Editing a minibinder against a bacterial nitroreductase

The target is a bacterial nitroreductase with this sequence: MTAIGWNQKTIEEFHAKQGRGVGPWRDNLLLLTAKGVKSGDEITTPLVFRKDGDHYVVVASKGGAPHHPQWLHNLEANPIVEIELAKDGGTETFKAKAKPIMSGPERDRLYEHLSEVWPGFRDYQQRTERTIPVVVLERVPG

The starting binder has this sequence: LSEDQKDNLLDSFYQRVGEFLASKKIFKEKGSPEAREIFIEFSKLLGEAILEILSNPEFSFVLQ

A model of the two together, with the target as the first chain:
């Protein structure tokens, strides 16, 4: 895949840098892998995240586009996903249960929490009529 | 490409456009060094992607 595979370039940088200092996202990037609902392929997406207690939080912003990203639909259909993020001198990969929060005060709190890491999230929300969901990722034992 | 892979590719395009627009807006409003750096990096990334699409024969079908 060439330049159109921008996620692939970000994933390659993520692995080369052990999940740290990756582009403008710096240390706040994780890789989320979910099973695709159409073909069953595993699809990996680099996402800005922030920790909230014992959980990790990401947002389904798709740059403020009017429709949800496909990865949200994928994890709604199969909520056990794989997360890779920086740990110690390398990365850690683990299974997580994904819980989307589509609206309400907890969604608003977490969305603002993420916007402190990436102010562009405020622009994305202003750009679309949809309420951009947040997704809470809870590590499952295993 | 599978259908899931095509969806993911299209999503990534929308994501990059949104990042460019957000960084441009933040830079215009605040002028902070972080916003300026983001604006420059994403402008380069977007420009490179456009040039590769225009120069790659595998993507010439998009121009029909």
């Amino acid at each position: 895949m060439t330049a159109i595979g921008w996620n692939q370039k970000t994933i390659e940088e993520f692995h080369a840098k052990q999940g740290r200092g990756v582009g403008p996202w710096r240390d706040n990037l994780l890789l989320l892998t979910a099973k695709g609902v159409k073909s069953g392929d595993e699809i990996t997406t680099p996402l800005v995240f922030r920790k909230d207690g014992d959980h990790y939080v990401v947002v389904a912003s798709k740059g403020g586009a009017p429709h949800h990203p496909q990865w949200l639909h994928n994890l709604e259909a199969n909520p056990i996903v794989e997360i890779e993020l920086a740990k110690d001198g390398g990365t850690e990969t683990f299974k997580a249960k994904a819980k989307p929060i589509m609206s309400g005060p907890e969604r608003d709190r977490l969305y603002e929490h993420l916007s402190e890491v990436w102010p562009g999230f405020r622009d994305y929300q202003q750009r679309t009529e949809r309420t951009i969901p947040v997704v809470v990722l809870e590590r499952v034992p295993g | 490409l599978s259908e899931d892979q095509k969806d993911n590719l299209l999503d990534s395009f929308y994501q990059r456009v949104g990042e460019f627009l957000a960084s441009k807006k933040i830079f215009k409003e605040k002028g902070s060094p972080e916003a300026r750096e983001i604006f420059i990096e994403f402008s380069k990334l977007l420009g490179e992607a456009i040039l590769e699409i225009l120069s790659n024969p595998e993507f010439s079908f998009v121009l029909q």

All structures and binding outcomes described here are computed predictions, not laboratory measurements.

1. The first design changes the binder's L to M at position 1 and D to N at position 4, and predicted binding is greatly reduced. L1 has no stable contact, but D4 hydrogen bonds to the target's backbone from V37 to G40, and to S39. The edited binder cannot be placed reliably. A carboxylate probably suits this loop better than an amide does, although the two edits are not separated. The starting design remains the current lead.

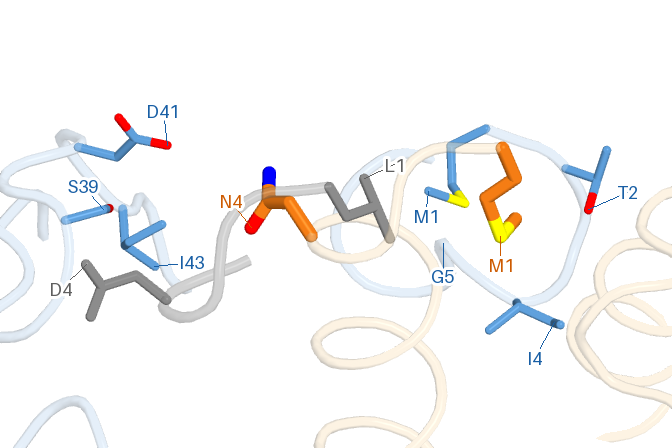
D to N at position 4 and L to M at position 1, overlaid on the earlier pose near target I4, S39, D41 and I43, with old side chains gray, new ones orange and target residues blue. Each close-up shows one of several predicted models, with close polar atoms joined by dashes; only those that persist from model to model count as bonds in the text.

2. Changing D to E at position 11 is predicted to be severely damaging. Binder D11 forms a salt bridge with target K62 and hydrogen bonds to the backbone of Q70, whereas glutamate yields no dependable binding arrangement. Because the charge is the same, the extra methylene probably carries the carboxylate out of position.

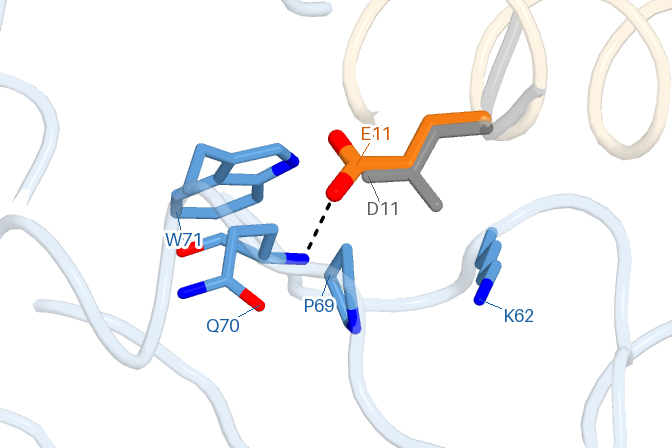
D to E at position 11, beside target K62, P69 and Q70.

3. With F to M at position 13 and I to K at position 53, the design ranks lower. M13 still rests against target W6, but K53 loses the contact isoleucine makes with target I4. The binder shifts, giving up contacts with the target's G40, D123 and R127. Putting a charge at a hydrophobic contact may be responsible, but so may removing the aromatic ring.

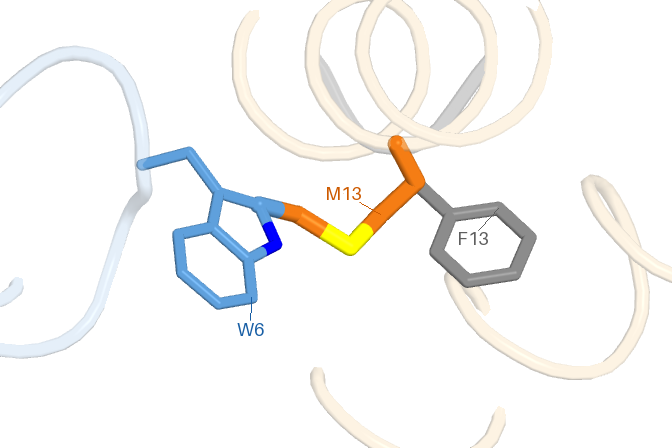
F to M at position 13, beside target W6.

4. An edit of A to F at position 22 reduces predicted binding. Alanine sits against target D123 and Y124, while phenylalanine meets W118, P119, G120 and D123. Binder E19 and K25 lose their hydrogen bonds to the target, and I26 leaves target P119. The ring seems to make its own contacts at its neighbors' expense.

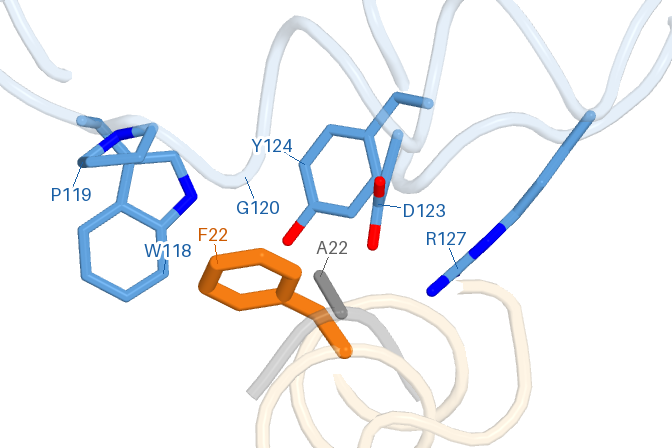
A to F at position 22, among target W118, P119, G120, D123 and Y124.

5. Changing D to Q at position 7 is predicted to be strongly advantageous. Aspartate forms a salt bridge with target K38 and touches Q70; glutamine gives up the charge pairing and lies against both. Elsewhere, binder L9 and E52 gain contacts with target W6, and binder E41 with target P24, while binder R16 loses its contacts and D11 leaves target P69. The longer, neutral side chain may let the whole interface settle more favorably. This design becomes the current lead, and Q7 is carried forward.

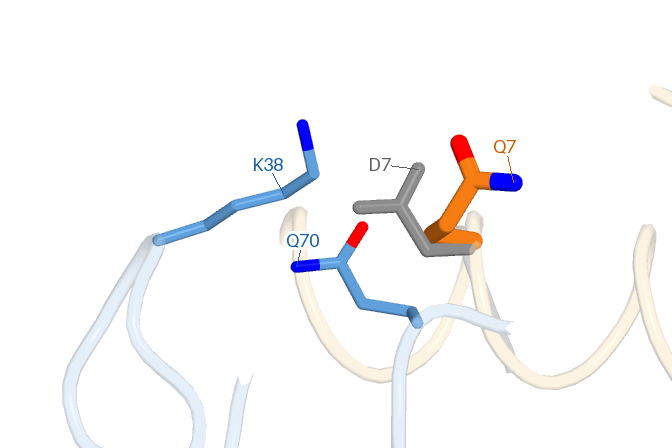
D to Q at position 7, with target K38 and Q70.

6. A design combining D to S at position 4 with N to E at position 8 ranks far lower. In the current lead, D4 hydrogen bonds along the target's V37 to G40 stretch, and both D4 and N8 touch target I43. No convincing complex emerges after the edits. Serine may be too short to replace the carboxylate, though the new charge at position 8 could also be at fault.

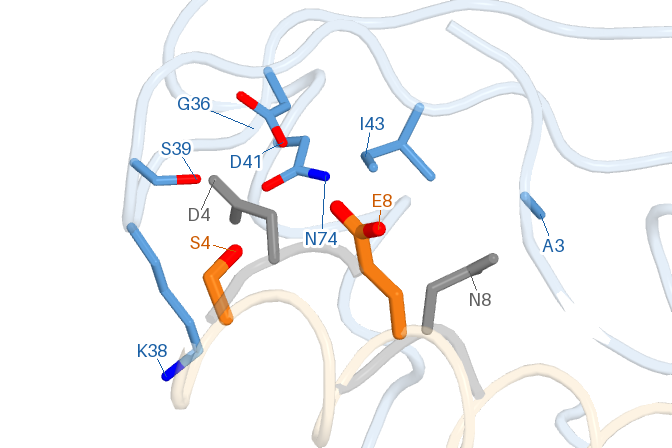
D to S at position 4 and N to E at position 8, overlaid on the earlier pose near target K38, S39 and I43.

7. After D to N at position 11 and L to M at position 21, predicted binding is sharply reduced. The binder's placement becomes uncertain. Asparagine has nearly the shape of D11 but cannot form its salt bridge with target K62. Together with design 2, this suggests that both charge and length matter, although replacing L21, which leans on target R127, may contribute.

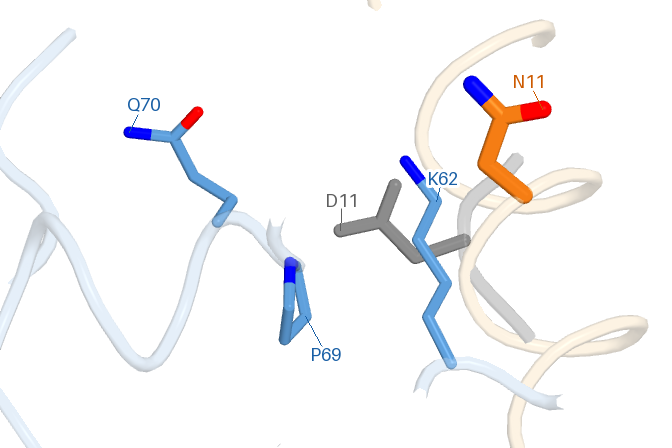
D to N at position 11, overlaid on the earlier pose beside target K62, P69 and Q70.

8. The edit A to H at position 22 is predicted to be highly damaging. In the current lead, the alanine methyl group nestles against target G120, D123 and Y124. With histidine, the binder finds no reliable position. As with phenylalanine, a ring is probably too bulky where the binder's first helix approaches this target helix.

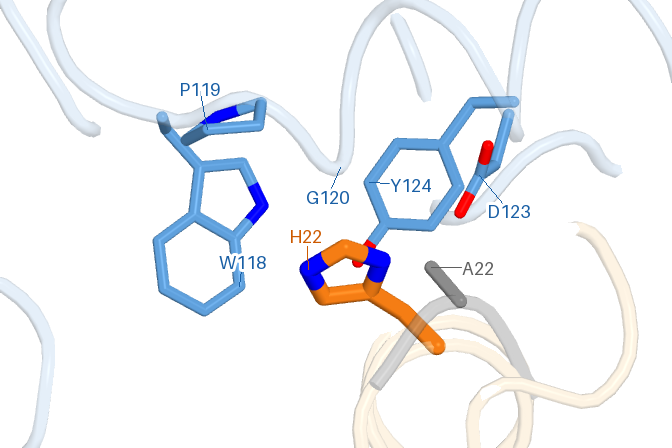
A to H at position 22, near target G120, D123 and Y124.

9. Changing E to Y at position 41 leaves predicted binding essentially unchanged. On the binder's second helix, glutamate touches target P24. Tyrosine keeps that contact, reaches target G23 and hydrogen bonds to target E13, while binder I38 also gains contact with P24. Extra contacts do not necessarily raise a design's rank, and the current lead keeps E41.

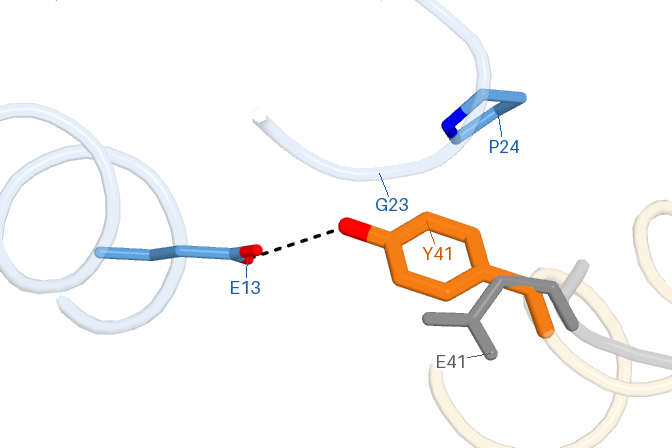
E to Y at position 41, with target E13, G23 and P24.

10. An edit of L to G at position 45 is predicted to be tolerated, with little change in rank. Leucine, on the second helix, only grazes target W25, and glycine makes no lasting contact. This side chain appears to contribute little to the interface. The edit is not kept.

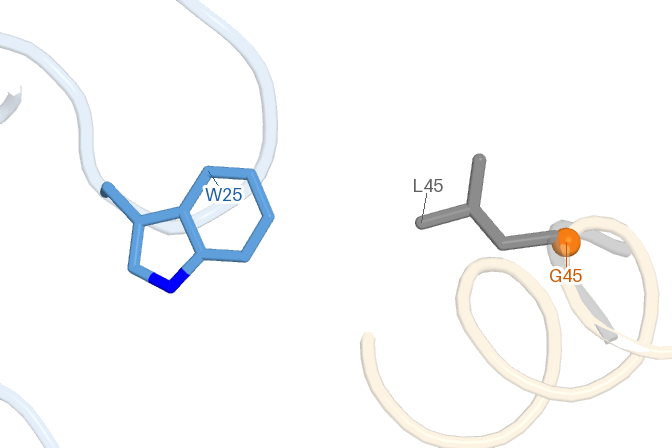
L to G at position 45, near target W25.

11. Pairing F to M at position 13 with K to R at position 25 greatly reduces predicted binding. M13 still touches target W6. R25 preserves lysine's salt bridge with target D123 but not its hydrogen bond to Q126. Binder E41 and E52 also lose their respective contacts with target P24 and W6. Both this design and design 3 carry M13, which casts suspicion on losing the aromatic ring, but neither isolates it.

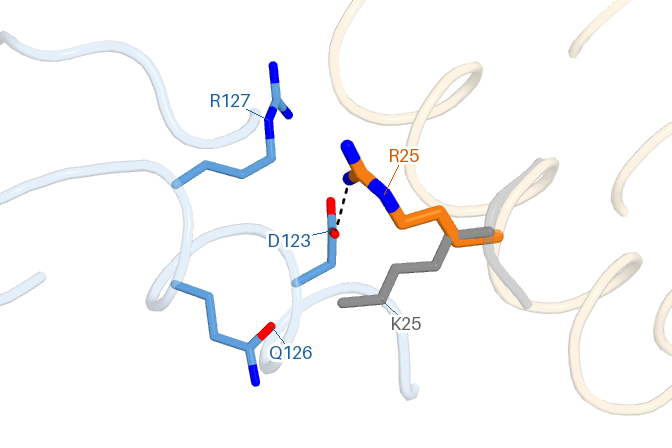
K to R at position 25, beside target D123, Q126 and R127.

12. With N to L at position 8, the design ranks far lower. Binder N8 lies against target I43, so a hydrophobic replacement might seem suitable, yet leucine gives no trustworthy complex. That contact does not explain the result. The site may need the polarity or flat shape of the amide.

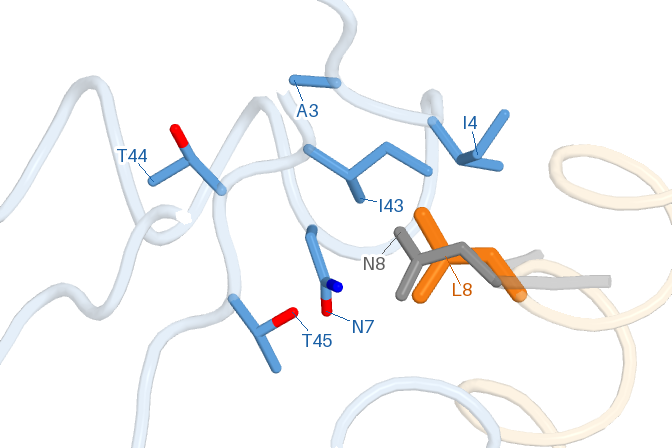
N to L at position 8, near target I4, N7, I43 and T45.

13. Together, E to M at position 41 and E to Q at position 52 are predicted to be severely damaging. In the current lead, E41 touches target P24, while E52 hydrogen bonds to target W6 and forms a salt bridge with K9. The edited binder has no well-defined place on the target. Both edits remove negative charge from the second helix, but their effects cannot be told apart here.

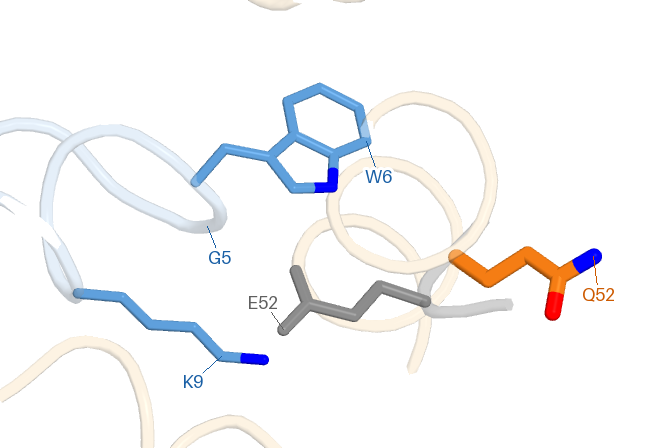
E to Q at position 52, overlaid on the earlier pose near target G5, W6 and K9.

14. Changing A to E at position 22 and I to A at position 53 sharply reduces predicted binding. No reliable arrangement is found. Glutamate would put a larger, negative side chain beside target D123, inviting both crowding and repulsion. Alanine at position 53 also removes most of a side chain that rests on target W6, so either edit could account for the loss.

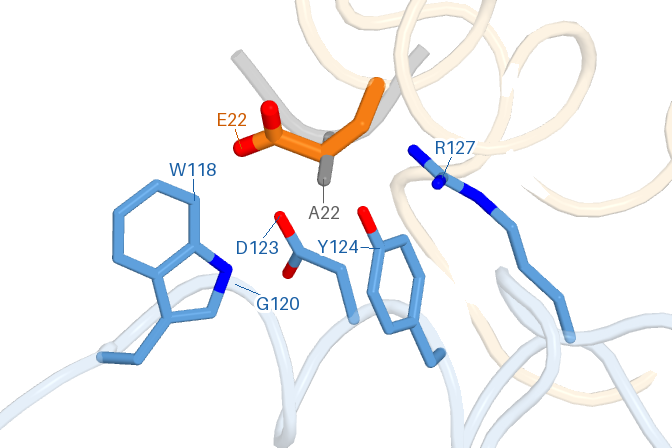
A to E at position 22, near target G120, D123, Y124 and R127.

15. The design carrying Q to R at position 15 ranks far lower. Binder Q15 only brushes target K62 and G63, yet arginine leaves the binding arrangement unresolved. Its greater size, or its positive charge near K62, may be the cause. A lightly contacting position is not necessarily free to accept a larger residue.

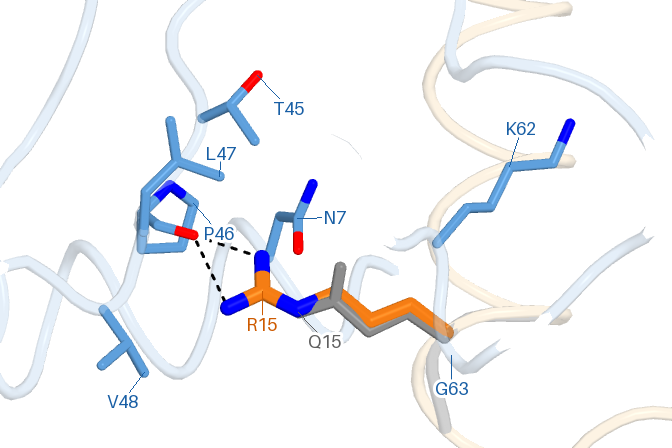
Q to R at position 15, near target P46, K62 and G63.

16. With Y to Q at position 14 and E to Q at position 52, predicted binding is improved. Q14 keeps tyrosine's contacts with target K62 and A65 and adds a hydrogen bond to K62. Q52 gives up the salt bridge with target K9, lying instead against G5 and W6 and hydrogen bonding to the W6 backbone. Binder S12 gains a hydrogen bond to target W6, and binder R16 regains its contacts with target W6 and T10. Either amide could supply the benefit. Because Q52 also appears in design 13, that loss may stem from M41 or from the pairing. Both edits are carried forward in what is now the current lead.

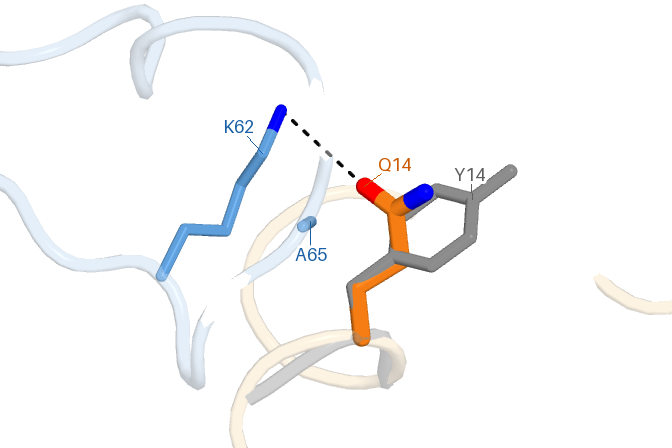
Y to Q at position 14, with target K62 and A65.

17. The edits E to K at position 3 and E to D at position 37 are predicted to be tolerated, without a clear gain. Binder K3 lies against target K38 as glutamate does, despite the reversed charge. The shorter D37 loses a salt bridge with target R26. Neither the charge at position 3 nor this bridge appears essential, and the current lead stays as it is.

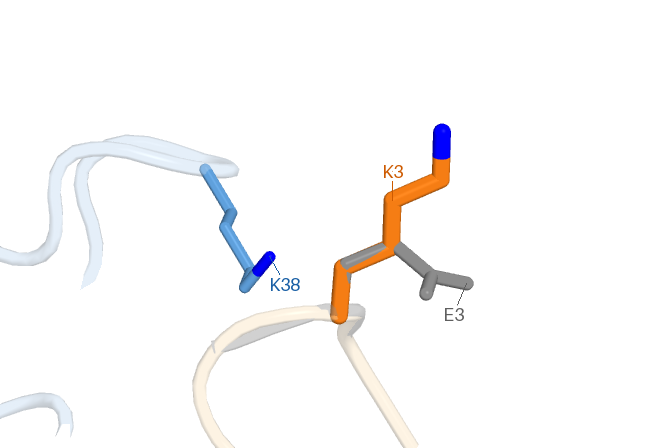
E to K at position 3, beside target K38.

18. After I to M at position 38 and E to S at position 41, predicted binding is about the same. M38 keeps isoleucine's contact with target W118 and adds P24, and binder A22 also reaches W118. S41 still touches target P24, but the salt bridges from binder positions 37 and 41 to target R26 disappear. Either they matter little or the new packing offsets their loss. Neither edit is kept.

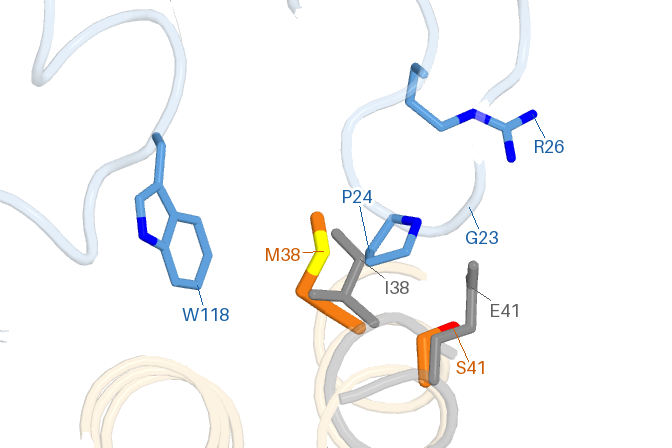
I to M at position 38 and E to S at position 41, with target P24, R26 and W118.

The best design overall is design 16, which ranks far higher than the start and has a confidently predicted interface. It carries D to Q at position 7, Y to Q at position 14 and E to Q at position 52.

Its sequence is: LSEDQKQNLLDSFQQRVGEFLASKKIFKEKGSPEAREIFIEFSKLLGEAILQILSNPEFSFVLQ

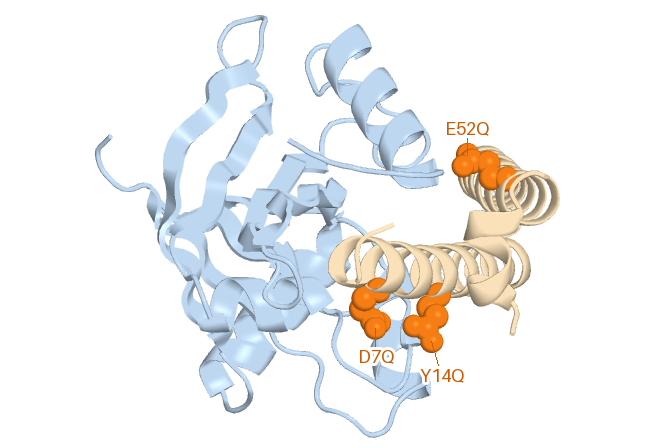
The whole final complex, with the target pale blue, the binder pale orange and the side chains that differ from the start shown as orange spheres.

Against this target, the predictions favor closely fitted polar side chains along the binder's first helix. They prefer aspartate at position 11, facing target K62 and the Q70 backbone, where even glutamate is damaging. They prefer glutamine to aspartate at position 7, against target K38 and Q70, and asparagine to leucine at position 8, beside target I43. Aspartate at position 4 appears to anchor the target loop around S39, although it is only edited in pairs. Bulk is best avoided at position 22, where alanine fits against the target helix, as is arginine at position 15.

Around target W6, the favored design combines hydrophobic packing from binder L9, F13 and I53 with hydrogen bonds from S12 and Q52. The predictions support Q14 and Q52 as a pair. They also suggest keeping F13, I53 and K25, the last facing target D123 and Q126, though that evidence comes from combined edits.

Binder positions 3, 37, 38 and 45 tolerate the replacements tried, and position 41 accepts tyrosine or serine, with methionine remaining suspect. Adding contacts or removing salt bridges around the target's P24 and R26 need not change predicted binding, which appears to depend far more on side-chain length, shape and hydrogen bonding along the first helix.